# Nanobody substitutions against a DUF3221 domain-containing protein

The target is a DUF3221 domain-containing protein from Rubinisphaera.

Target sequence: MYLVLACGLLVLAGCGGSGDVTRGDVVGTVTFNGEPVEEGFIQFIPVPGVEGAPVKLWIRDGKFDSTRDEIDNRGIPVGMNRVEIIGRKATGKQIKVMGEVEDEVIQFIPARYNEESELQLDVPAKQITHDFELTE

Starting nanobody, numbered sequentially along the chain: QVKLQESGGGLVQPGGSLRLSCASSVPSIGIYAMGWYRQAPGKQRELVAGISYDGSTKYADSVKGRFTISRDDAKNTVFLQMNSLTTEDTAVYYCNALMLGRVSLEDYWGQGTQVTVSS

Folding the sequences together gives this model.
Amino acid sequence: MYLVLACGLLVLAGCGGSGDVTRGDVVGTVTFNGEPVEEGFIQFIPVPGVEGAPVKLWIRDGKFDSTRDEIDNRGIPVGMNRVEIIGRKATGKQIKVMGEVEDEVIQFIPARYNEESELQLDVPAKQITHDFELTE
Amino acid sequence: QVKLQESGGGLVQPGGSLRLSCASSVPSIGIYAMGWYRQAPGKQRELVAGISYDGSTKYADSVKGRFTISRDDAKNTVFLQMNSLTTEDTAVYYCNALMLGRVSLEDYWGQGTQVTVSS
């Protein structure tokens, strides 16, 4: 029974809508050394071979939610995603940014959770909950 | 190494339009703000338009209503749509990115792209 080959060919022949990405959703928390990350970002980056573009979400009060995020609420590409996480905190100093005085902010999450991240999450075609417990 | 690549500059007639692009190869998650500055001969570099991590924008008074800054986070790219150009817009346009560092904000600059508005 080689309907699988015919199905494969049909998929190729039916690719008039190529570029559509199946999406799931991820809702969860982020802590660092047991404390909620009050403000930051979490980014889901499809690994090579997984269709879709990176999705960046706010972390607020230790929580993130792809279903209602202010930046991107389209959901997360289904498949394996590399995960990057940063936390933002004020230094107590003021600086000038684009002519405006602002509180200086730095990133406090270790590089192994962002620039050098090996975190991954396999995102299914549904909503899941996943919590990230980060340590120094 | 510099990780900002500008494109889209060139020669255009008054009243015309150009779209500048700045692709960033630095991690997008760490970008605090991106923007465009310009410098005409004999003048100081000035802010043209900026867009911050939260999506808020800022424009120089001289370009409000004519220029639009936008961002595509998926491609780590910022754009400057320049409409209704005049000779006063002639300058080298520089892309800037401010990155979150562990100690302070860090500046990155592109090499610049020439925009010339002339009949």

All structures and binding changes here are computed predictions, unconfirmed by measurement.

## Round 1: Gly30 to Phe

Gly30, in the binder's CDR1 loop, makes no steady target contact. The Phe variant is predicted to bind more avidly than the starting nanobody, and becomes the working design. The new ring packs against target Ile86, Gln107, Asn114 and Glu115, probably burying surface that glycine leaves uncovered.

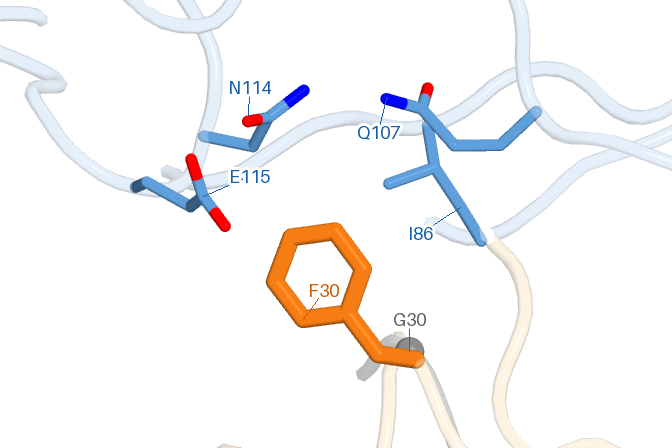
Gly30 to Phe near target Ile86, Gln107, Asn114 and Glu115, with the old side chain gray, the new one orange and target residues blue. Throughout, dashed lines are the polar contacts of just the one model drawn; the description keeps to bonds found in a majority of the models.

## Round 2: Val103 to Leu

Val103, in CDR3, only grazes target Thr91 and Ile106. Predicted binding holds steady, and the working design keeps Val. Leucine merely brushes target Ile106, so its extra carbon seems to find little to bury.

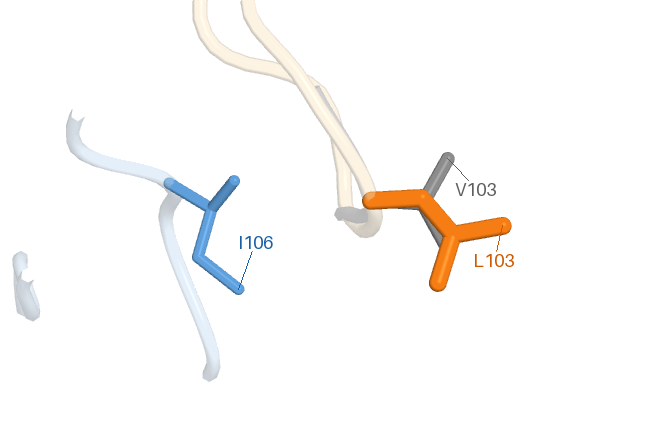
Val103 to Leu beside target Ile106.

## Round 3: Tyr32 to Arg, Gly50 to Val, Ser104 to Thr

Tyr32 in CDR1 rests on target Val97 and Val105 and hydrogen-bonds to Glu102. Gly50 in CDR2 skims target Met98, while Ser104 in CDR3 skims target Glu104 and Ile106.

As modelled, this variant may well bind far less tightly than the working design, and is dropped. The prediction yields no reliable arrangement of the complex, so contacts cannot explain the loss.

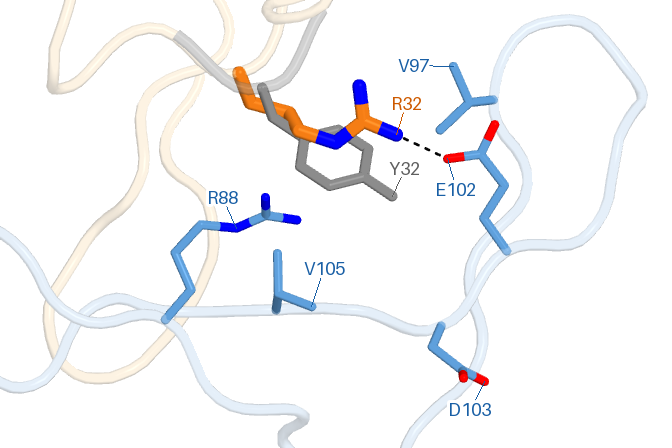
Tyr32 to Arg, with target Arg88, Val97, Glu102 and Val105.

## Round 4: Ser52 to Arg, Leu100 to Met, Val103 to Thr

Ser52 in CDR2 lightly touches target Met98. In CDR3, Leu100 lies against target Arg88, Val105, Ile106 and Gln107, and Val103 sits at the interface's edge.

Set against the working design, this variant is a stronger predicted binder, and all three substitutions carry forward. Arg52 packs on target Met98 and forms a salt bridge with Glu102. Met100 keeps leucine's partners except Gln107, and Thr103 stays peripheral. The added charge pair may help, but no substitution is isolated.

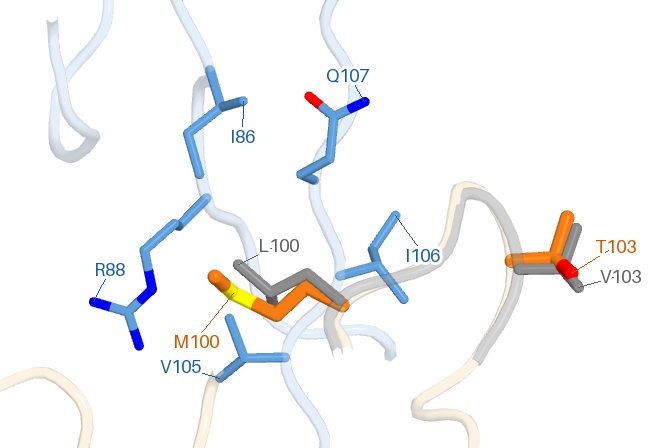
Leu100 to Met and Val103 to Thr, with target Arg88, Val105, Ile106 and Gln107.

## Round 5: Met99 to Tyr

Met99, in CDR3, has no lasting target contact. The Tyr variant is expected to bind about as well as the working design, so Met stays. Tyrosine just reaches target Glu115. Binder Ile29 gains a backbone hydrogen bond to target Arg88 but loses packing on Gln43 and Glu84, so gains and losses may cancel.

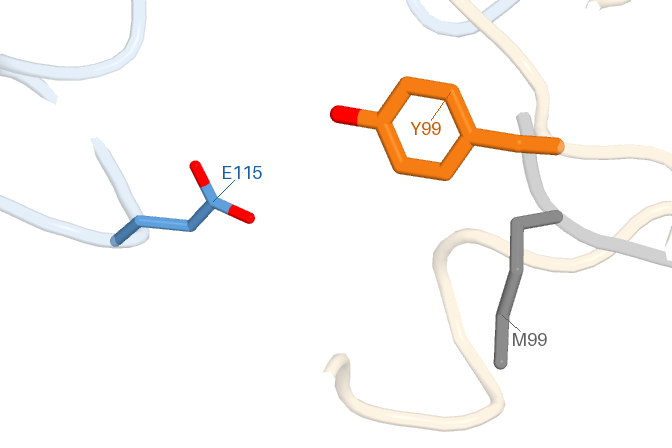
Met99 to Tyr near target Glu115.

## Round 6: Ala33 to Tyr, Leu105 to Val, Asp107 to Glu

Ala33 in CDR1 grazes target Val97 and Met98. In CDR3, Leu105 packs against target Ile95, Glu104 and Val105, with a backbone hydrogen bond to Glu104, while Asp107 has no steady partner.

The takeaway is that predicted binding deteriorates, and nothing is kept. Tyr33 gains packing on target Val97 and Met98, the new valine keeps leucine's contacts except target Val105, and binder Glu107 remains unengaged. These contacts do not identify the cause.

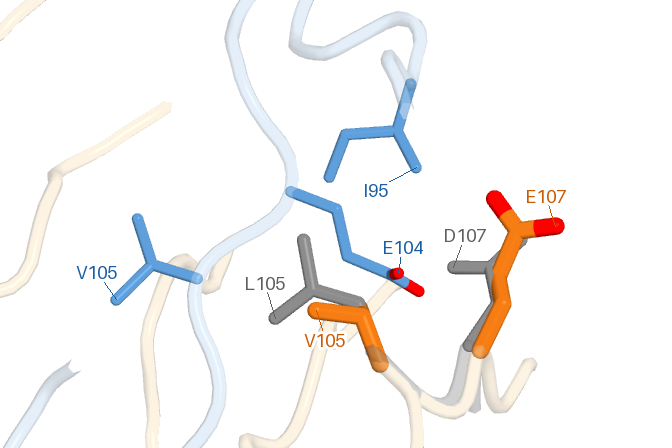
Leu105 to Val and Asp107 to Glu, with target Ile95, Glu104 and Val105.

## Round 7: Ile29 to Lys, Gly50 to Phe, Arg102 to Tyr

Ile29 in CDR1 nestles among target Phe41, Gln43, Lys56, Glu84 and Ile86. Gly50 borders target Met98, and Arg102 in CDR3 leans on target Gln107 and Phe108.

This combination is predicted to bind much more weakly than the working design, and is discarded. No dependable docked structure emerges. A charge in Ile29's partly hydrophobic site could be costly, as could bulk at position 50.

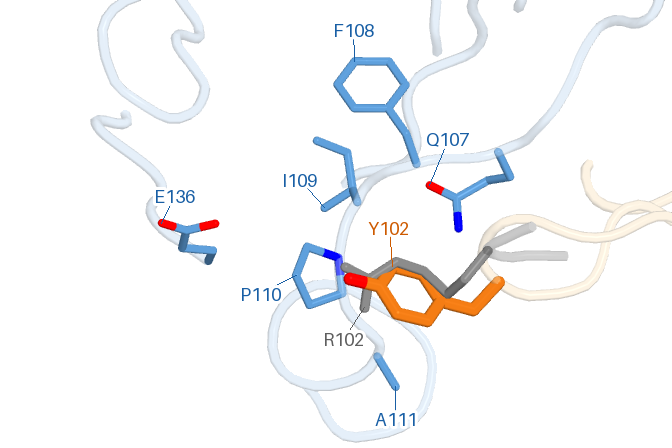
Arg102 to Tyr, with target Gln107, Phe108, Ile109 and Glu136.

## Round 8: Leu105 to Arg

Leu105 covers target Ile95, Glu104 and Val105. Compared with the working design, the Arg variant is a far weaker predicted binder, so Leu stays. Arginine holds no steady contact, and the backbone hydrogen bond to target Glu104 disappears. Despite that nearby acid, the site appears to need a nonpolar side chain.

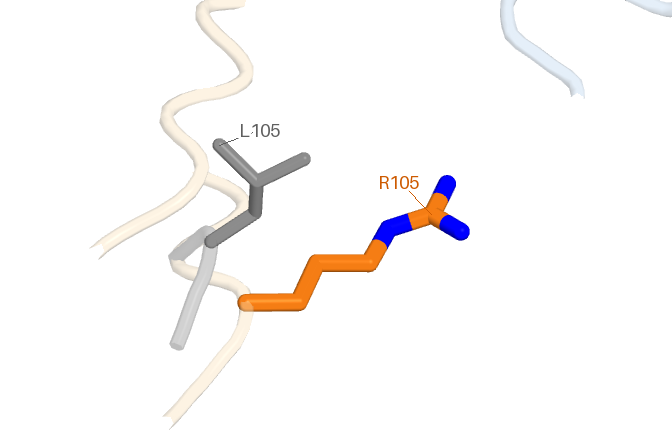
Leu105 to Arg, with the old binder overlaid on the new pose.

## Round 9: Ser28 to Gly, Gly50 to Thr, Arg102 to Ser

Ser28 in CDR1 brushes target Gln43 and Lys56, Gly50 brushes target Met98, and Arg102 rests on target Gln107 and Phe108.

The variant is expected to bind far less avidly than the working design, and is set aside. Gly28 loses contact and Ser102 barely reaches the target. Thr50 packs on target Met98 while binder Arg52 loses that contact, suggesting that a side chain at 50 crowds its neighbour.

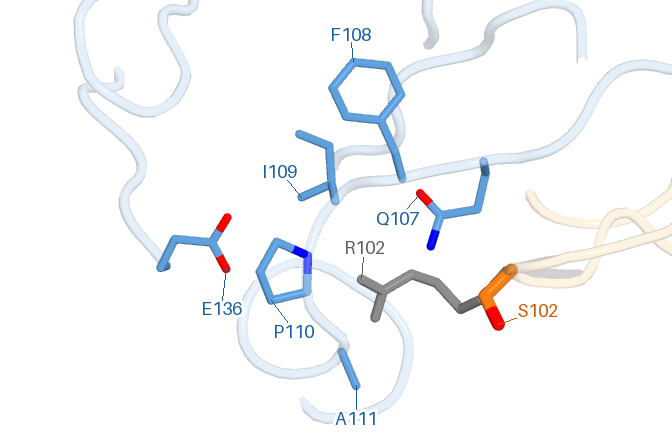
Arg102 to Ser, with target Gln107, Phe108, Ile109 and Glu136.

## Round 10: Gly50 to Phe, Arg102 to Ala

Gly50 again starts beside target Met98, and Arg102 against target Gln107 and Phe108. Predicted binding deteriorates sharply, leaving the working design unchanged. Phe50 packs on target Met98, Ala102 only grazes target Ile106, and binder Tyr32 loses its packing on target Val97. Either added bulk or the missing arginine could be responsible.

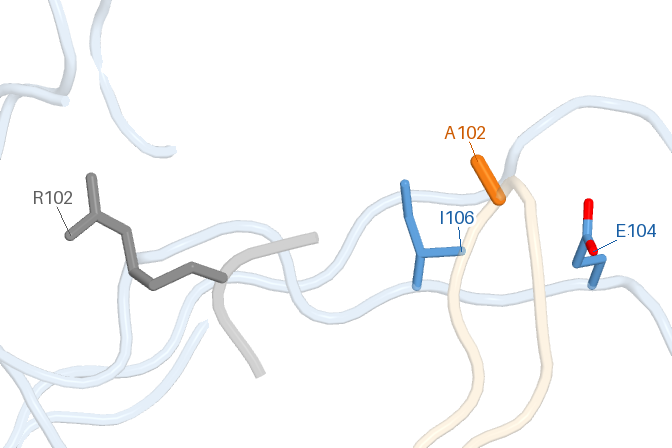
Arg102 to Ala near target Glu104 and Ile106, with the old binder overlaid on the new pose.

## Round 11: Phe30 to Leu, Arg52 to Thr, Thr103 to Arg

Phe30 covers target Ile86, Gln107, Asn114 and Glu115. Arg52 engages target Met98 and Glu102, and Thr103 skims target Thr91 and Ile106.

As modelled, this variant may well bind as tightly as the working design, which is retained. Leu30 still packs on target Gln107 and Glu115, Thr52 loses the salt bridge, and Arg103 stays peripheral. Neither the ring nor that bridge looks essential, although compensation is possible.

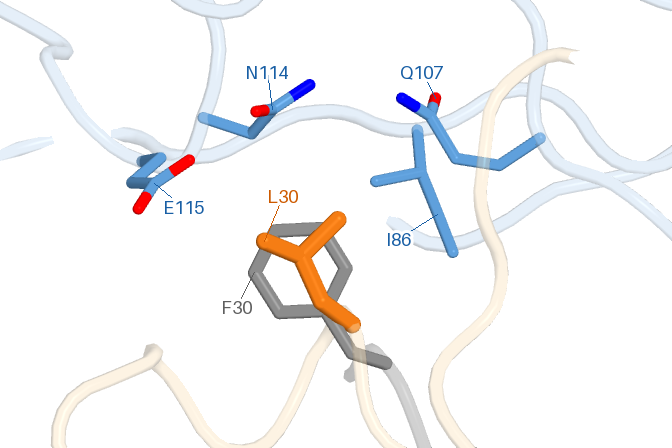
Phe30 to Leu, with target Ile86, Gln107, Asn114 and Glu115.

## Round 12: Arg102 to Thr

Arg102 lies along target Gln107 and Phe108. Set against the working design, the Thr variant is predicted to be an equivalent binder, and Arg stays. Threonine only brushes target Ile106 and Gln107, so arginine's packing seems dispensable. This shifts suspicion for rounds 7, 9 and 10 toward their shared replacement of Gly50.

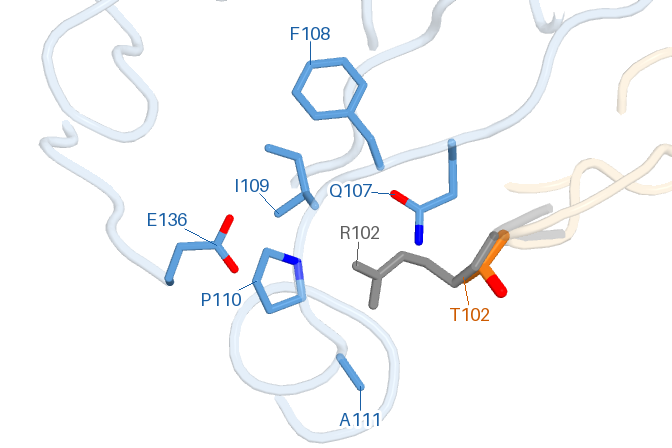
Arg102 to Thr, with target Gln107, Phe108, Ile109 and Glu136.

## Round 13: Met99 to Tyr, Leu105 to Val

Met99 lacks a steady partner, while Leu105 sits on target Ile95, Glu104 and Val105. The variant is predicted to bind more avidly than the working design, and replaces it.

Tyr99 grazes target Glu115, and the valine retains target Ile95 and Glu104. Binder Tyr32 gains packing on target Ile95 and a hydrogen bond to the Asp103 backbone, perhaps using room that leucine vacates. Since Tyr99 alone is neutral, the gain probably comes from valine or the pairing. Round 6's loss may therefore stem from its other substitutions.

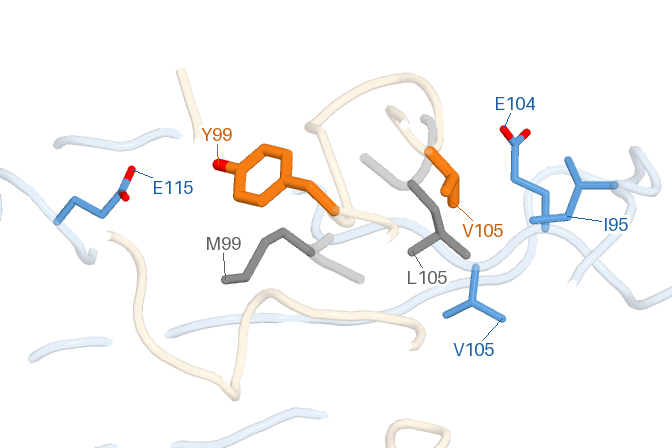
Leu105 to Val and Met99 to Tyr, with target Ile95, Glu104, Val105 and Glu115.

## Round 14: Tyr32 to Asp, Met34 to Glu, Lys58 to Asn

Tyr32 packs on target Ile95, Val97 and Val105 and hydrogen-bonds to Glu102 and Asp103. Met34 in CDR1 has no steady contact. Lys58 in CDR2 engages target Met98 and pairs with Glu100.

Here, predicted binding improves, and all three substitutions carry forward. Asp32 trades tyrosine's contacts for a salt bridge with target Arg88, while Glu34 and Asn58 only skim target Met98. The new charge pair plausibly helps, but cannot be credited separately.

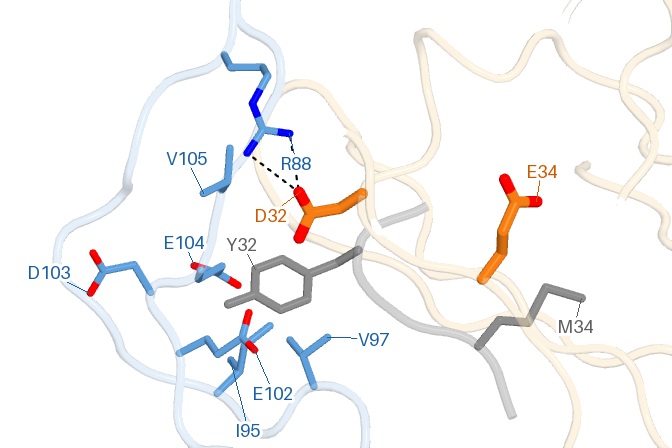
Tyr32 to Asp and Met34 to Glu, with target Arg88, Ile95, Val97 and Glu102.

## Round 15: Ala33 to Trp, Asp54 to Trp, Gly101 to Gln

Ala33 grazes target Val97 and Met98, and Asp54 in CDR2 rests on target Trp58. Gly101 in CDR3 hydrogen-bonds to target Gln107, backbone to backbone.

Together these substitutions are predicted to weaken binding greatly, and none is kept. Trp33 packs on target Met98, Trp54 spreads across target Phe41, Trp58, Ile71 and Arg88, and Gln101 preserves the backbone bond. Binder Ser28 and Ile29 both lose target Lys56, so the added bulk may displace CDR1.

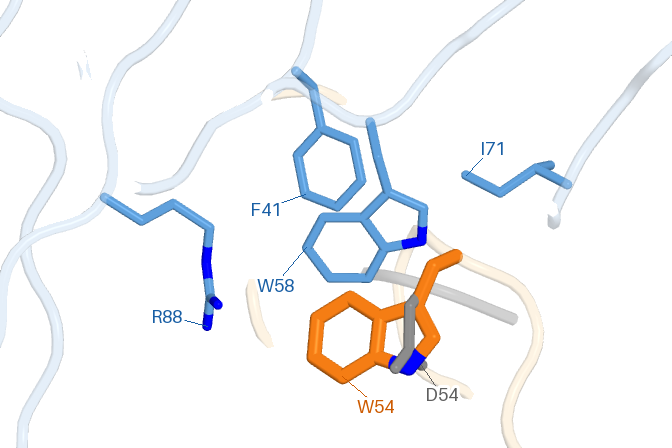
Asp54 to Trp near target Phe41, Trp58, Ile71 and Arg88, with the old binder overlaid on the new pose.

## Round 16: Glu34 to Arg

Glu34 makes only glancing contact with target Met98. Compared with the working design, the Arg variant is a weaker predicted binder, so Glu stays. Contacts are unchanged and offer no explanation. Charge reversal might act at longer range or within the binder.

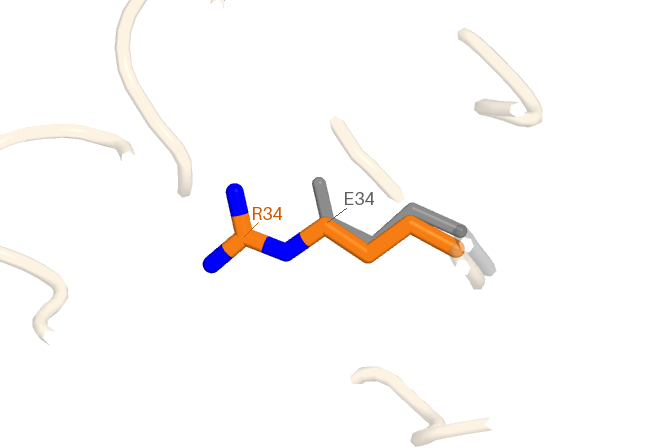
A close-up of Glu34 to Arg.

## Round 17: Gly50 to Arg, Asp54 to Ser, Gly101 to Ile

Gly50 borders target Met98, Asp54 lies on target Trp58, and Gly101 bonds to the target's Gln107 backbone.

This variant is expected to bind far less avidly than the working design, and is dropped. Arg50 forms a salt bridge with target Glu102, Ser54 barely reaches Trp58, and Ile101 keeps the backbone bond. Binder Leu47 and Arg52 lose target Met98, which meets framework Tyr37 and Arg45 instead, again suggesting crowding at 50.

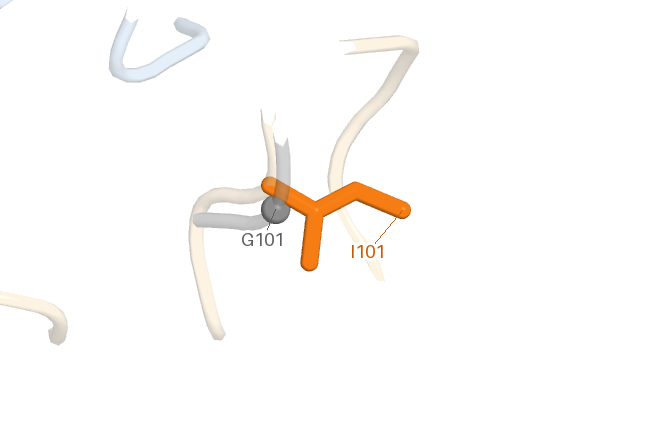
A close-up of Gly101 to Ile.

## Round 18: Glu34 to Met, Met100 to Leu

Glu34 skims target Met98, and Met100 packs against target Arg88, Val105 and Ile106. Predicted binding deteriorates, so both reversions are discarded. Met34 remains marginal, while Leu100 exchanges target Ile106 for Gln107. Losing the acid could matter, consistent with round 16, as could losing methionine's flexibility.

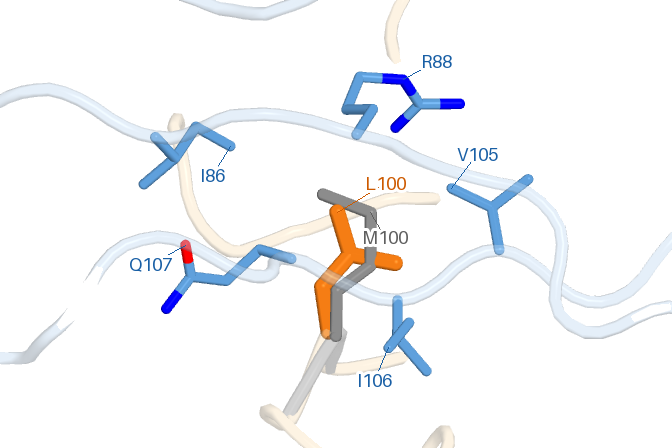
Met100 to Leu, with target Arg88, Val105, Ile106 and Gln107.

## The final design

The best design comes from round 14 and is predicted to bind far better than the start, with a confidently modelled interface. It carries Phe30, Asp32, Glu34, Arg52, Asn58, Tyr99, Met100, Thr103 and Val105.

Final sequence: QVKLQESGGGLVQPGGSLRLSCASSVPSIFIDAEGWYRQAPGKQRELVAGIRYDGSTNYADSVKGRFTISRDDAKNTVFLQMNSLTTEDTAVYYCNALYMGRTSVEDYWGQGTQVTVSS

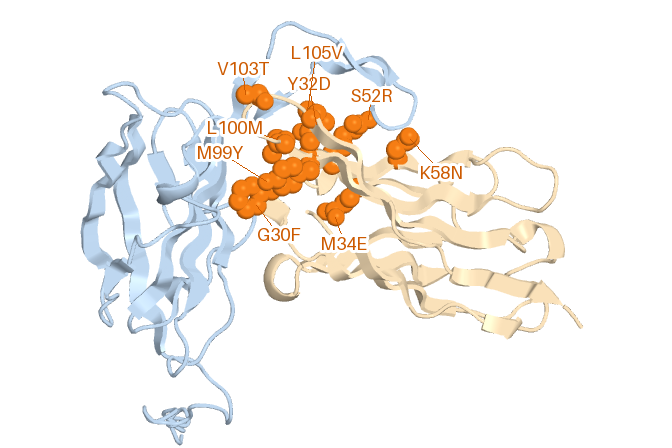
The final complex, with the target pale blue, the binder pale orange and side chains that differ from the start as orange spheres.

## What this target wants from a binder

The predictions favor nonpolar side chains over the target's strands. Binder Ile29 and Tyr53 cover target Phe41 and its neighbours, Met100 covers target Val105 and Ile106, and a compact valine at binder 105 meets target Ile95. Binder Leu47 and Leu98 rest on target Met98 and Val97, respectively. Position 30 suits Phe, and perhaps Leu, beside target Glu115.

Around this packing, the favored design pairs binder Asp32 with target Arg88, binder Arg52 with target Glu102, and framework Asp73 with target Lys56. Binder Gly101 bonds to the target's Gln107 backbone, and Glu is preferred at binder 34 for unclear reasons. Binder 102 and 103 appear more tolerant, even though Arg102 reaches target Glu136 in the final model.

The predictions argue against Arg at binder 105 or 34. They also favor keeping Gly50, since every variant replacing it fares far worse, and caution against aromatic bulk at 33 or replacing Gly101. These last three positions change only alongside others, so their individual effects remain inferred.